Mutations in a nanobody against an unannotated Actinomycetes protein

The target is an unannotated protein from an Actinomycetes bacterium, possibly a single domain of it.

Target sequence: MIDMDAPQVAMQRGKELSEKLRAVNGVVEVRGKGLLLAAELKPELDAKKIASQLLDQGLIVNGVTSHALRLAPPLTVSSAEIDEAISIIKQVVQ

Starting nanobody, numbered sequentially like the target: DVQLVESGGGLVQAGGSLRVSCAASGRTSGVYLMGWFRQAPGKEREFVAAISLSGGSTYYADSVKGRFTISRDSAKNTVYLQMNSLKPEDTAVYYCAAADVSEDFGIILLSSFGYWGQGTQVTVSS

Structure prediction before any mutation:
């Protein structure tokens, strides 16, 4: 078994999530550090409506402002889980 | 190592109410989110409602919002789903589920629910 340093893994997963979020049509900016991220949506998108649609597709989003989604997955998030979350976000936001 | 037991299912006429409950036991100290899913015959299992055991936040599928209320009794490790204004479309097996994902998350995948009860049948007659 290979032990991974949790701070290094969290930074790697945060960079991965941030890069993939920036590639989503409808996301205009990604802010934050590590896994503590916010995805700024296009101003015509209603973040509350987006959060409701995300839930319908399998993603709970707890932190929502008028135009941003708070994305703070657990430190143990896998690349596969990031891909699943991004897939759901793309379905709803594009 | 977490056991979930549902109860309270049954037959009810459209427009009626029913309350289902889910008792959690075992190694529950790491369970941060509990909720309800349902599966109608021939359909995929779908999310109904969830409650954060750490922050108390609640989440509802659009199809049940305003009619269903999820709540908890922290003293008993029990979660309740109060179902009002029931419709035939609400007929399904209702499953209690739990996730060991930590609190204060901005996102949680529904696929992260890893603990499941055996389900309780809710039938709404027209």
């Amino acid at each position: 078994m290979i032990d991974m340093d949790a701070p290094q893994v969290a930074m790697q997963r945060g960079k991965e999530l941030s890069e993939k979020l920036r590639a989503v049509n409808g996301v205009v900016e990604v802010r934050g550090k590590g896994l503590l991220l916010a995805a700024e949506l296009k101003p015509e998108l209603d973040a509350k409506k987006i959060a409701s649609q995300l839930l319908d597709q399998g993603l709970i989003v707890n932190g929502v402002t008028s135009h941003a989604l708070r994305l703070a997955p657990p430190l143990t998030v896998s690349s596969a889980e990031i891909d699943e979350a991004i897939s759901i976000i793309k379905q709803v936001v594009q | 190592d977490v056991q979930l037991v549902e109860s309270g299912g049954g037959l009810v006429q459209a427009g009626g109410s029913l309350r289902v409950s889910c008792a959690a036991s075992g190694r529950t100290s790491g369970v941060y989110l509990m909720g309800w899913f349902r599966q109608a015959p021939g359909k995929e299992r779908e999310f109904v409602a969830a409650i954060s055991l750490s922050g108390g936040s609640t989440y509802y599928a659009d199809s049940v919002k305003g009619r269903f209320t999820i709540s908890r009794d922290s003293a008993k490790n029990t979660v309740y789903l109060q179902m009002n204004s029931l419709k035939p479309e609400d007929t399904a097996v209702y499953y209690c589920a739990a996730a060991d994902v930590s609190e204060d998350f901005g996102i949680i995948l529904l696929s992260s629910f890893g603990y499941w009860g055996q389900g309780t049948q809710v039938t709404v007659s027209s």

All structures and outcomes here were predicted by a model, and none has been tested experimentally.

Step 1. V101→F, in CDR3, made the nanobody far less likely to bind, by the model. The valine had rested against the target's P74, and with phenylalanine the model found no reliable placement for the binder. The ring may be too bulky for a spot that suits a compact hydrophobic group. The starting nanobody remained the working design.

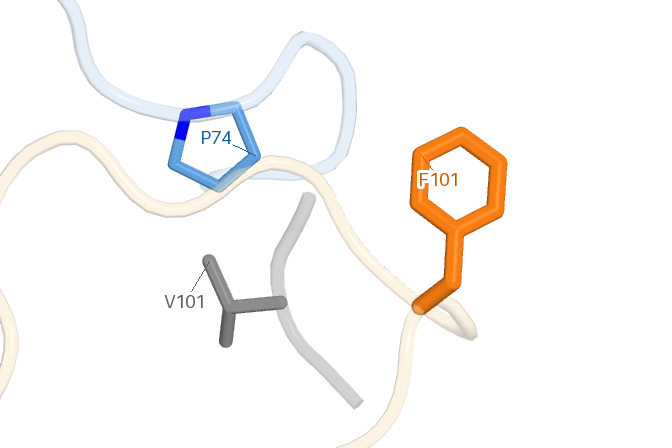
V101→F laid onto the earlier pose beside the target's P74, with the old side chain gray, the new one orange and target residues blue. Here and below, any dashes link polar atoms that lie close in one sampled model; the description keeps to bonds found in a majority of the models.

Step 2. F105→L, also in CDR3, ranked worse and was dropped. The phenylalanine had only grazed the target's N62, R70 and A72, yet the leucine variant could not be placed with confidence. Such light contacts do not explain the loss, although an effect on loop shape is possible.

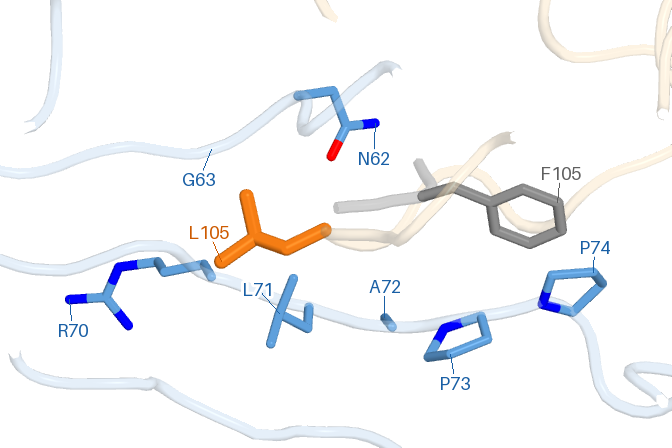
F105→L near the target's N62, R70, A72 and P74.

Step 3. The CDR3 pair G106→I and L110→T gave what was expected to be a much weaker binder. G106 had hydrogen-bonded backbone to backbone with the target's N62. L110 had done the same with G58, while lying against the target's L55, G58 and I60. The variant had no dependable binding pose and was discarded. Isoleucine restricts a backbone that glycine leaves flexible, and threonine offers less hydrophobic surface than leucine, so either could have been responsible.

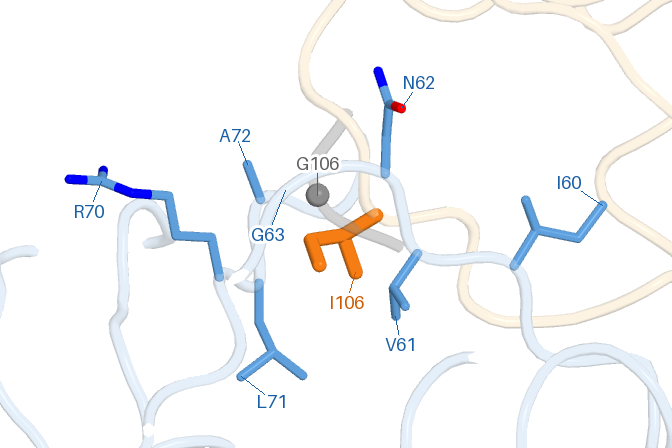
G106→I beside the target's I60, V61, N62 and A72.

Step 4. With I107→L in CDR3, the design ranked better. Isoleucine had sat among the target's L59, V61, L71 and P73, and leucine kept all of these except V61. The binder's G106 gained a backbone hydrogen bond with the target's A72, while its Y59 stopped packing against N62 and its S111 lost a hydrogen bond to E84. Leucine branches farther from the backbone, which may have let the loop settle closer while still filling this hydrophobic pocket. The variant became the working design.

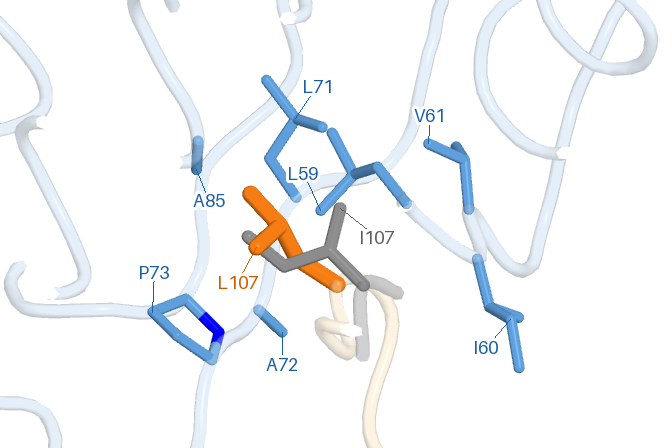
I107→L among the target's L59, V61, L71 and P73.

Step 5. L110→H left the binder far less likely to bind, by the model, and was not kept. Leucine had covered the target's L55, G58 and I60, whereas histidine yielded no trustworthy pose. A polar ring is probably a poor partner for this nonpolar patch, a reading consistent with the threonine variant in step 3.

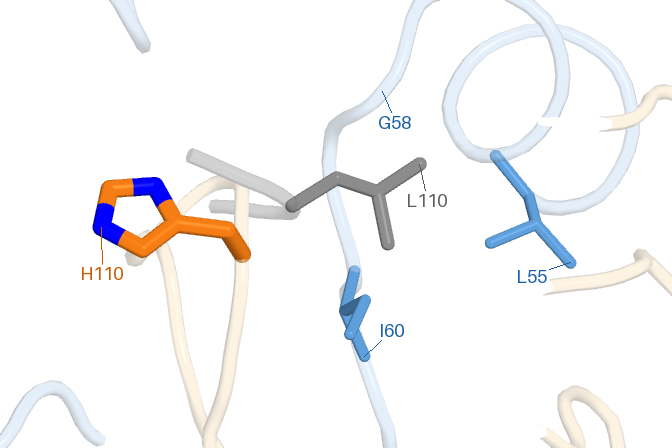
L110→H next to the target's L55, G58 and I60.

Step 6. L33→R in CDR1, together with L109→Y and S111→T in CDR3, ranked far worse. L109 had lain against the target's L59, E81, E84 and A85, while L33 merely brushed I60 and S111 brushed E84. The model could not settle on a pose. Tyrosine may have crowded the site of L109, or arginine may have brought charge too near the hydrophobic I60, but the effects could not be separated. All three were dropped.

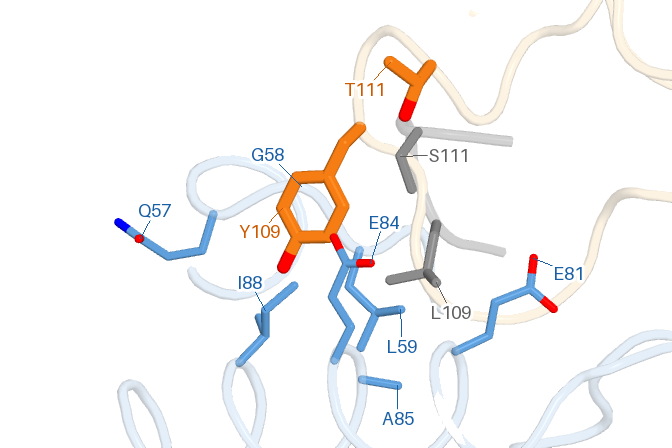
L109→Y and S111→T laid onto the earlier pose, near the target's L59, E81, E84 and A85.

Step 7. Combining L33→Y with the CDR3 mutations F105→Y and F113→L produced a much weaker predicted binder. In the working design, F105 leaned on the target's P74, L33 hardly reached I60, and F113 made no consistent contact. The variant's placement was uncertain, and these modest contacts do not show which mutation mattered. The working design stayed as it was.

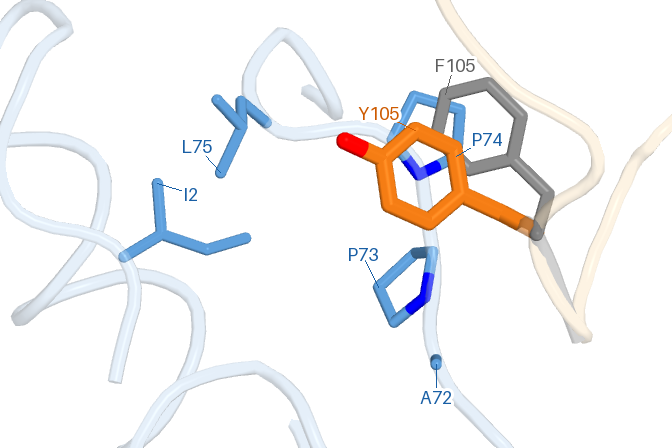
F105→Y near the target's A72, P73, P74 and L75.

Step 8. D104→E, L107→I and S112→A, all in CDR3, ranked worse. Position 104 traded a faint contact with the target's A72 for one with N62, and position 112 lost its slight touch on E81. The restored isoleucine packed against V61 instead of L59. The binder's E103 gained contact with N62, but G106 lost its backbone bond to A72. This mirrored step 4 and supports leucine at 107, though the other mutations may have contributed. None was retained.

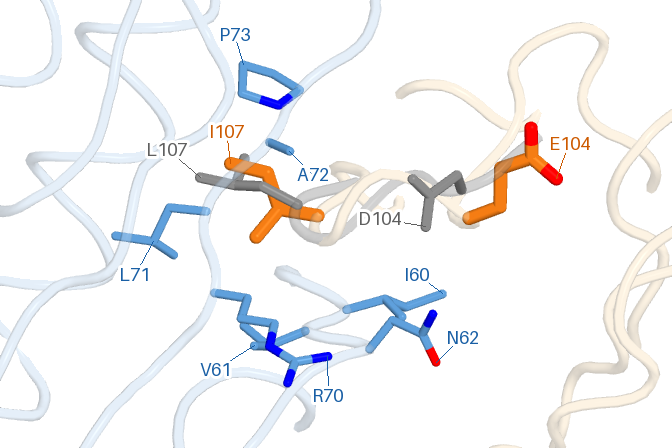
L107→I and D104→E near the target's V61, N62, L71, A72 and P73.

Step 9. I108→V, in CDR3, was expected to give a stronger binder. Valine kept the backbone hydrogen bond with the target's I60 but gave up side-chain packing against it. The binder's D104 formed a salt bridge with the target's R70, F105 made a backbone hydrogen bond to R70, and S111 bonded to E84 again. In exchange, framework residue D62 lost its bond to the target's S52, and L110 its contact with L55. The smaller side chain, which still favors an extended backbone, may have allowed the loop to reseat. It joined the working design.

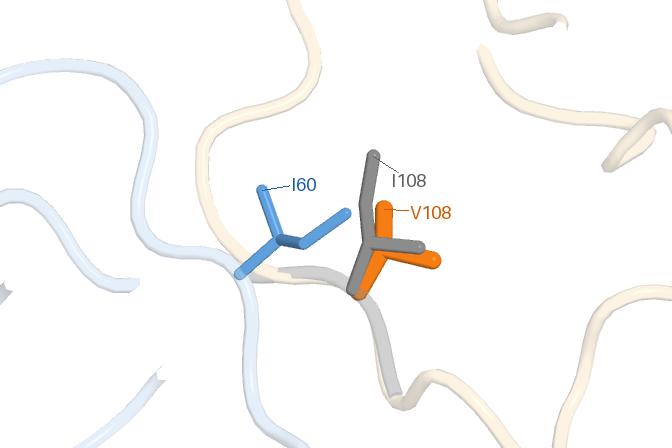
I108→V beside the target's I60.

Step 10. After L109→Q, the design was far less likely to bind, by the model. Leucine had fitted between the target's L59 and the helix bearing E81, E84 and A85, and the glutamine variant had no convincing pose. Despite the glutamates, this site appears to want a nonpolar group, presumably to cover L59 and the aliphatic parts of the acidic side chains. Leucine stayed.

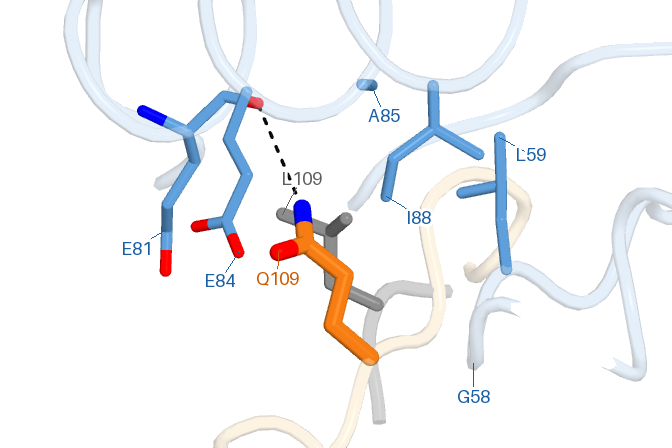
L109→Q near the target's L59, E81, E84 and A85.

Step 11. G55→D in CDR2 and S112→R in CDR3 ranked better together. The glycine had made no lasting contact, whereas aspartate hydrogen-bonded to the target's N62. Serine had scarcely reached the target's E81, but arginine formed a salt bridge with it, lay against P74, and hydrogen-bonded to both the backbone and side chain of T76. The binder's S111 lost its bond to E84. Arginine's reach and positive charge seem well matched to this acidic edge, although the step did not isolate its share of the gain. Both were carried forward.

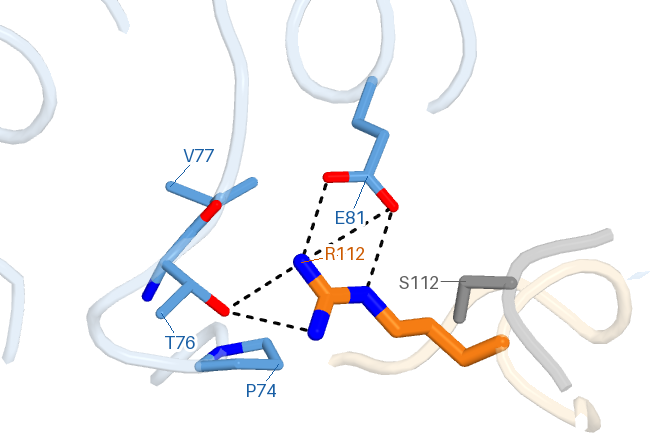
S112→R with the target's P74, T76, V77 and E81.

Step 12. The CDR3 mutations S102→G, D104→N and F105→T gave a stronger predicted binder. Position 102 made no regular contact before or after. D104 and F105 had both bonded to the target's R70, and F105 had packed against N62. N104 instead only skimmed L36 and the stretch from A72 to L75, and T105 skimmed I60 and A72. The binder's D55, S57 and Y59 also lost hydrogen bonds to N62.

In return, the binder's L33 packed against the target's I60, L107 reached L17, and V108 met P74. The altered loop may have traded exposed polar bonds for closer hydrophobic packing, but no single mutation could be credited. All three entered the working design.

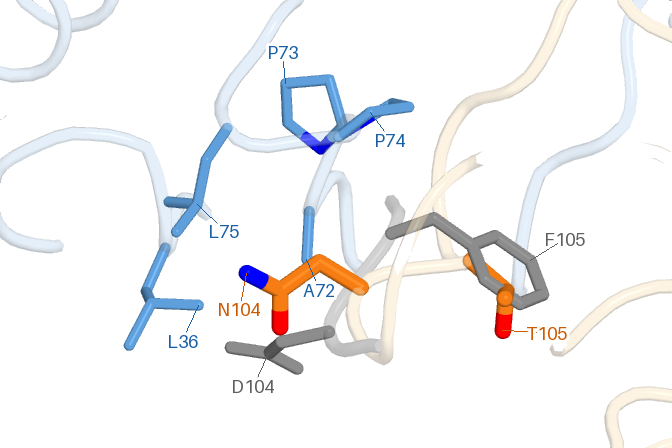
D104→N and F105→T, with the old binder laid onto the new pose, near the target's L36, A72, P73, P74 and L75.

Step 13. L109→I with L110→W ranked far worse. Isoleucine stayed against the target's E81 and E84 and added A85, but left L59. Tryptophan kept the backbone bond with G58 and packed on the target's L55 in place of I60. The binder's Y59 gained contact with L55 and L107 with A85, while R112 lost its bond to the T76 backbone. The pair seems to have shifted toward the helices and away from the strand, suggesting that shape matters here as well as hydrophobicity. Both leucines were retained.

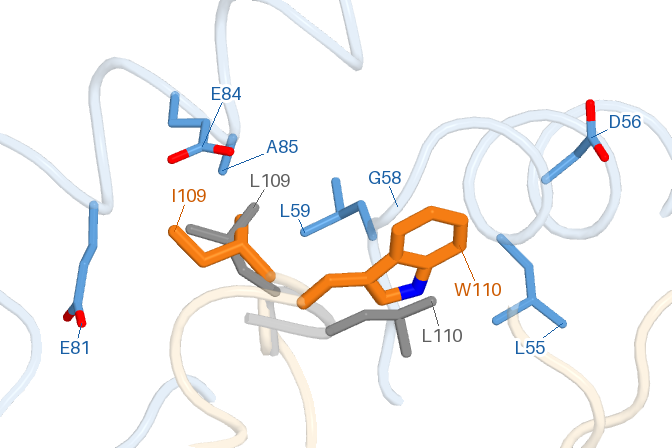
L109→I and L110→W near the target's L55, G58, L59, E81, E84 and A85.

Step 14. By the model, V108→M made binding far less likely. Methionine kept the backbone bond with the target's I60 but packed against that residue instead of P74. The binder's L33 lost I60, and R112 lost both its packing on P74 and its bond to the T76 backbone. As with isoleucine earlier, a side chain larger than valine met I60 and may have held the loop out of position. Valine was kept.

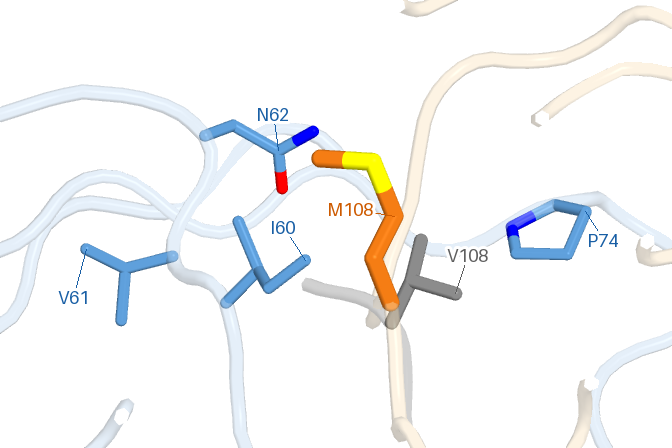
V108→M near the target's I60, V61, N62 and P74.

Step 15. D55→N, G106→A and V108→N together were expected to bind much more weakly. D55 had been only marginally in touch with the target's N62. G106, however, had made backbone bonds with N62 and A72, and V108 had bonded to I60 and rested on P74. No reliable pose emerged, and the set was discarded. Lost flexibility at 106 or a polar group at 108 could each have disturbed the backbone pairing.

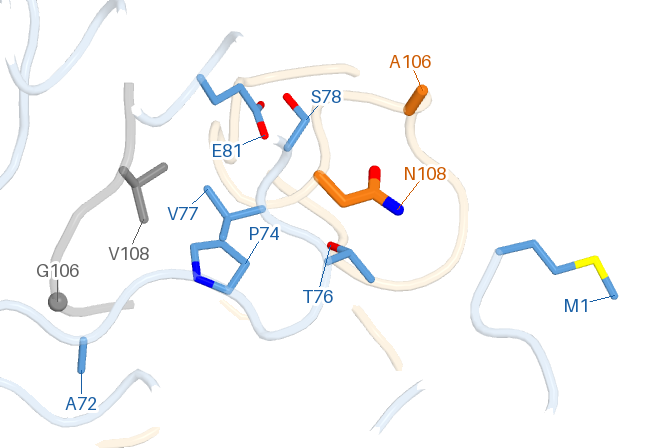
V108→N and G106→A laid onto the earlier pose, with the target's A72, P74, T76 and E81.

Step 16. The double mutation G106→R and L109→R ranked far worse. R106 preserved the backbone bonds with the target's N62 and A72 and added packing there and on R70, but brought its positive charge close to R70's. R109 still touched the target's L59 and formed a salt bridge with E84, while leaving E81. The binder's S57 and Y59 bonded to N62 again, but its D62 approached the similarly charged target D56, and the packing gained by L33, L107 and V108 in step 12 disappeared. Repulsion and looser packing plausibly outweighed the new bonds. Neither arginine was kept.

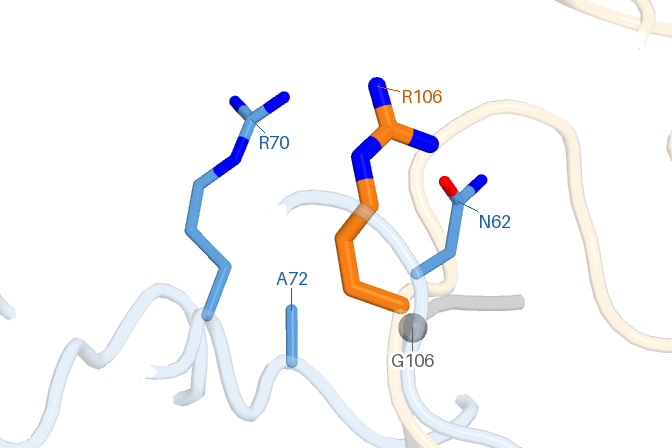
G106→R beside the target's N62, R70 and A72.

Step 17. R112→I was expected to yield a far weaker binder and was rejected. Arginine had engaged the target's P74, T76 and E81, whereas isoleucine only grazed E81. The binder's L110 regained the target's L55, but L33 lost I60 and D62 moved near the target's acidic D56. As a lone mutation, this supported the inference that arginine's salt bridge and hydrogen bonds help anchor the loop.

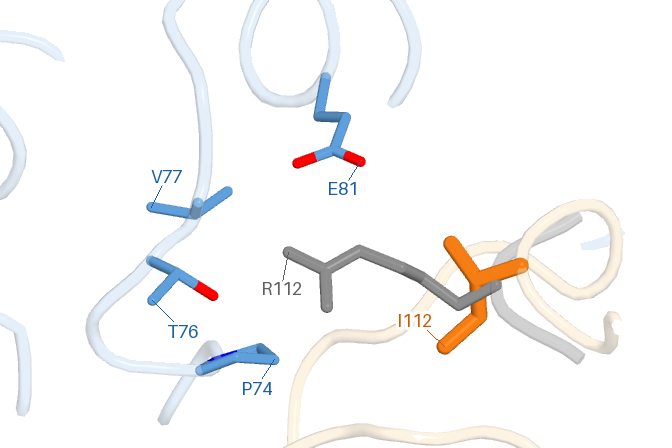
R112→I near the target's P74, T76, V77 and E81.

The best design overall was the one from step 12, carrying G55→D, S102→G, D104→N, F105→T, I107→L, I108→V and S112→R. It ranked far better than the start, and its interface was predicted with confidence.

Final sequence: DVQLVESGGGLVQAGGSLRVSCAASGRTSGVYLMGWFRQAPGKEREFVAAISLSDGSTYYADSVKGRFTISRDSAKNTVYLQMNSLKPEDTAVYYCAAADVGENTGLVLLSRFGYWGQGTQVTVSS

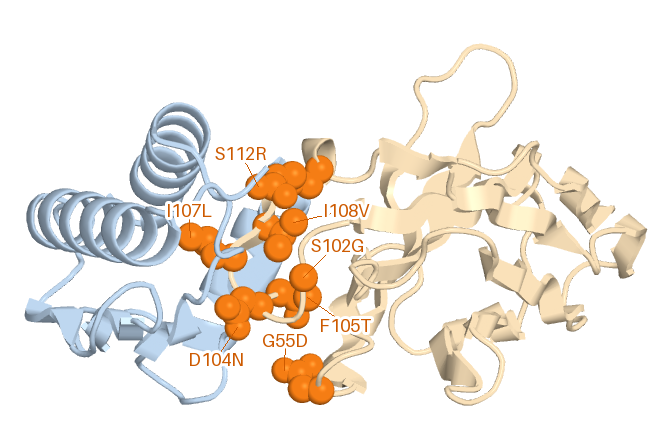
The final complex, with the target pale blue, the binder pale orange and side chains that differ from the start as orange spheres.

The predictions favored a binder whose CDR3 pairs through its backbone with the target's G58, I60, N62 and A72. Along that stretch they preferred glycine at 106, though its replacements were never tried alone, and leucine at 107 for the pocket of the target's L17, L59, L71 and P73. They also favored compact valines at 101 and 108 against P74, leucine at 109 between the target's L59 and acidic helix, leucine at 110 over G58 and I60, and arginine at 112 reaching T76 and E81. Outside CDR3, the binder's L33 and Y59 covered the target's I60, its F47 lay against L55, and its D62 hydrogen-bonded to S52.

The model argued against extra bulk at 101 or 108, polar groups at 109 or 110, and a hydrophobic replacement at 112. Like charges near the target's R70 or D56 also accompanied poorer rankings. Polar bonds to R70 and from CDR2 to N62 appeared expendable when the hydrophobic packing improved.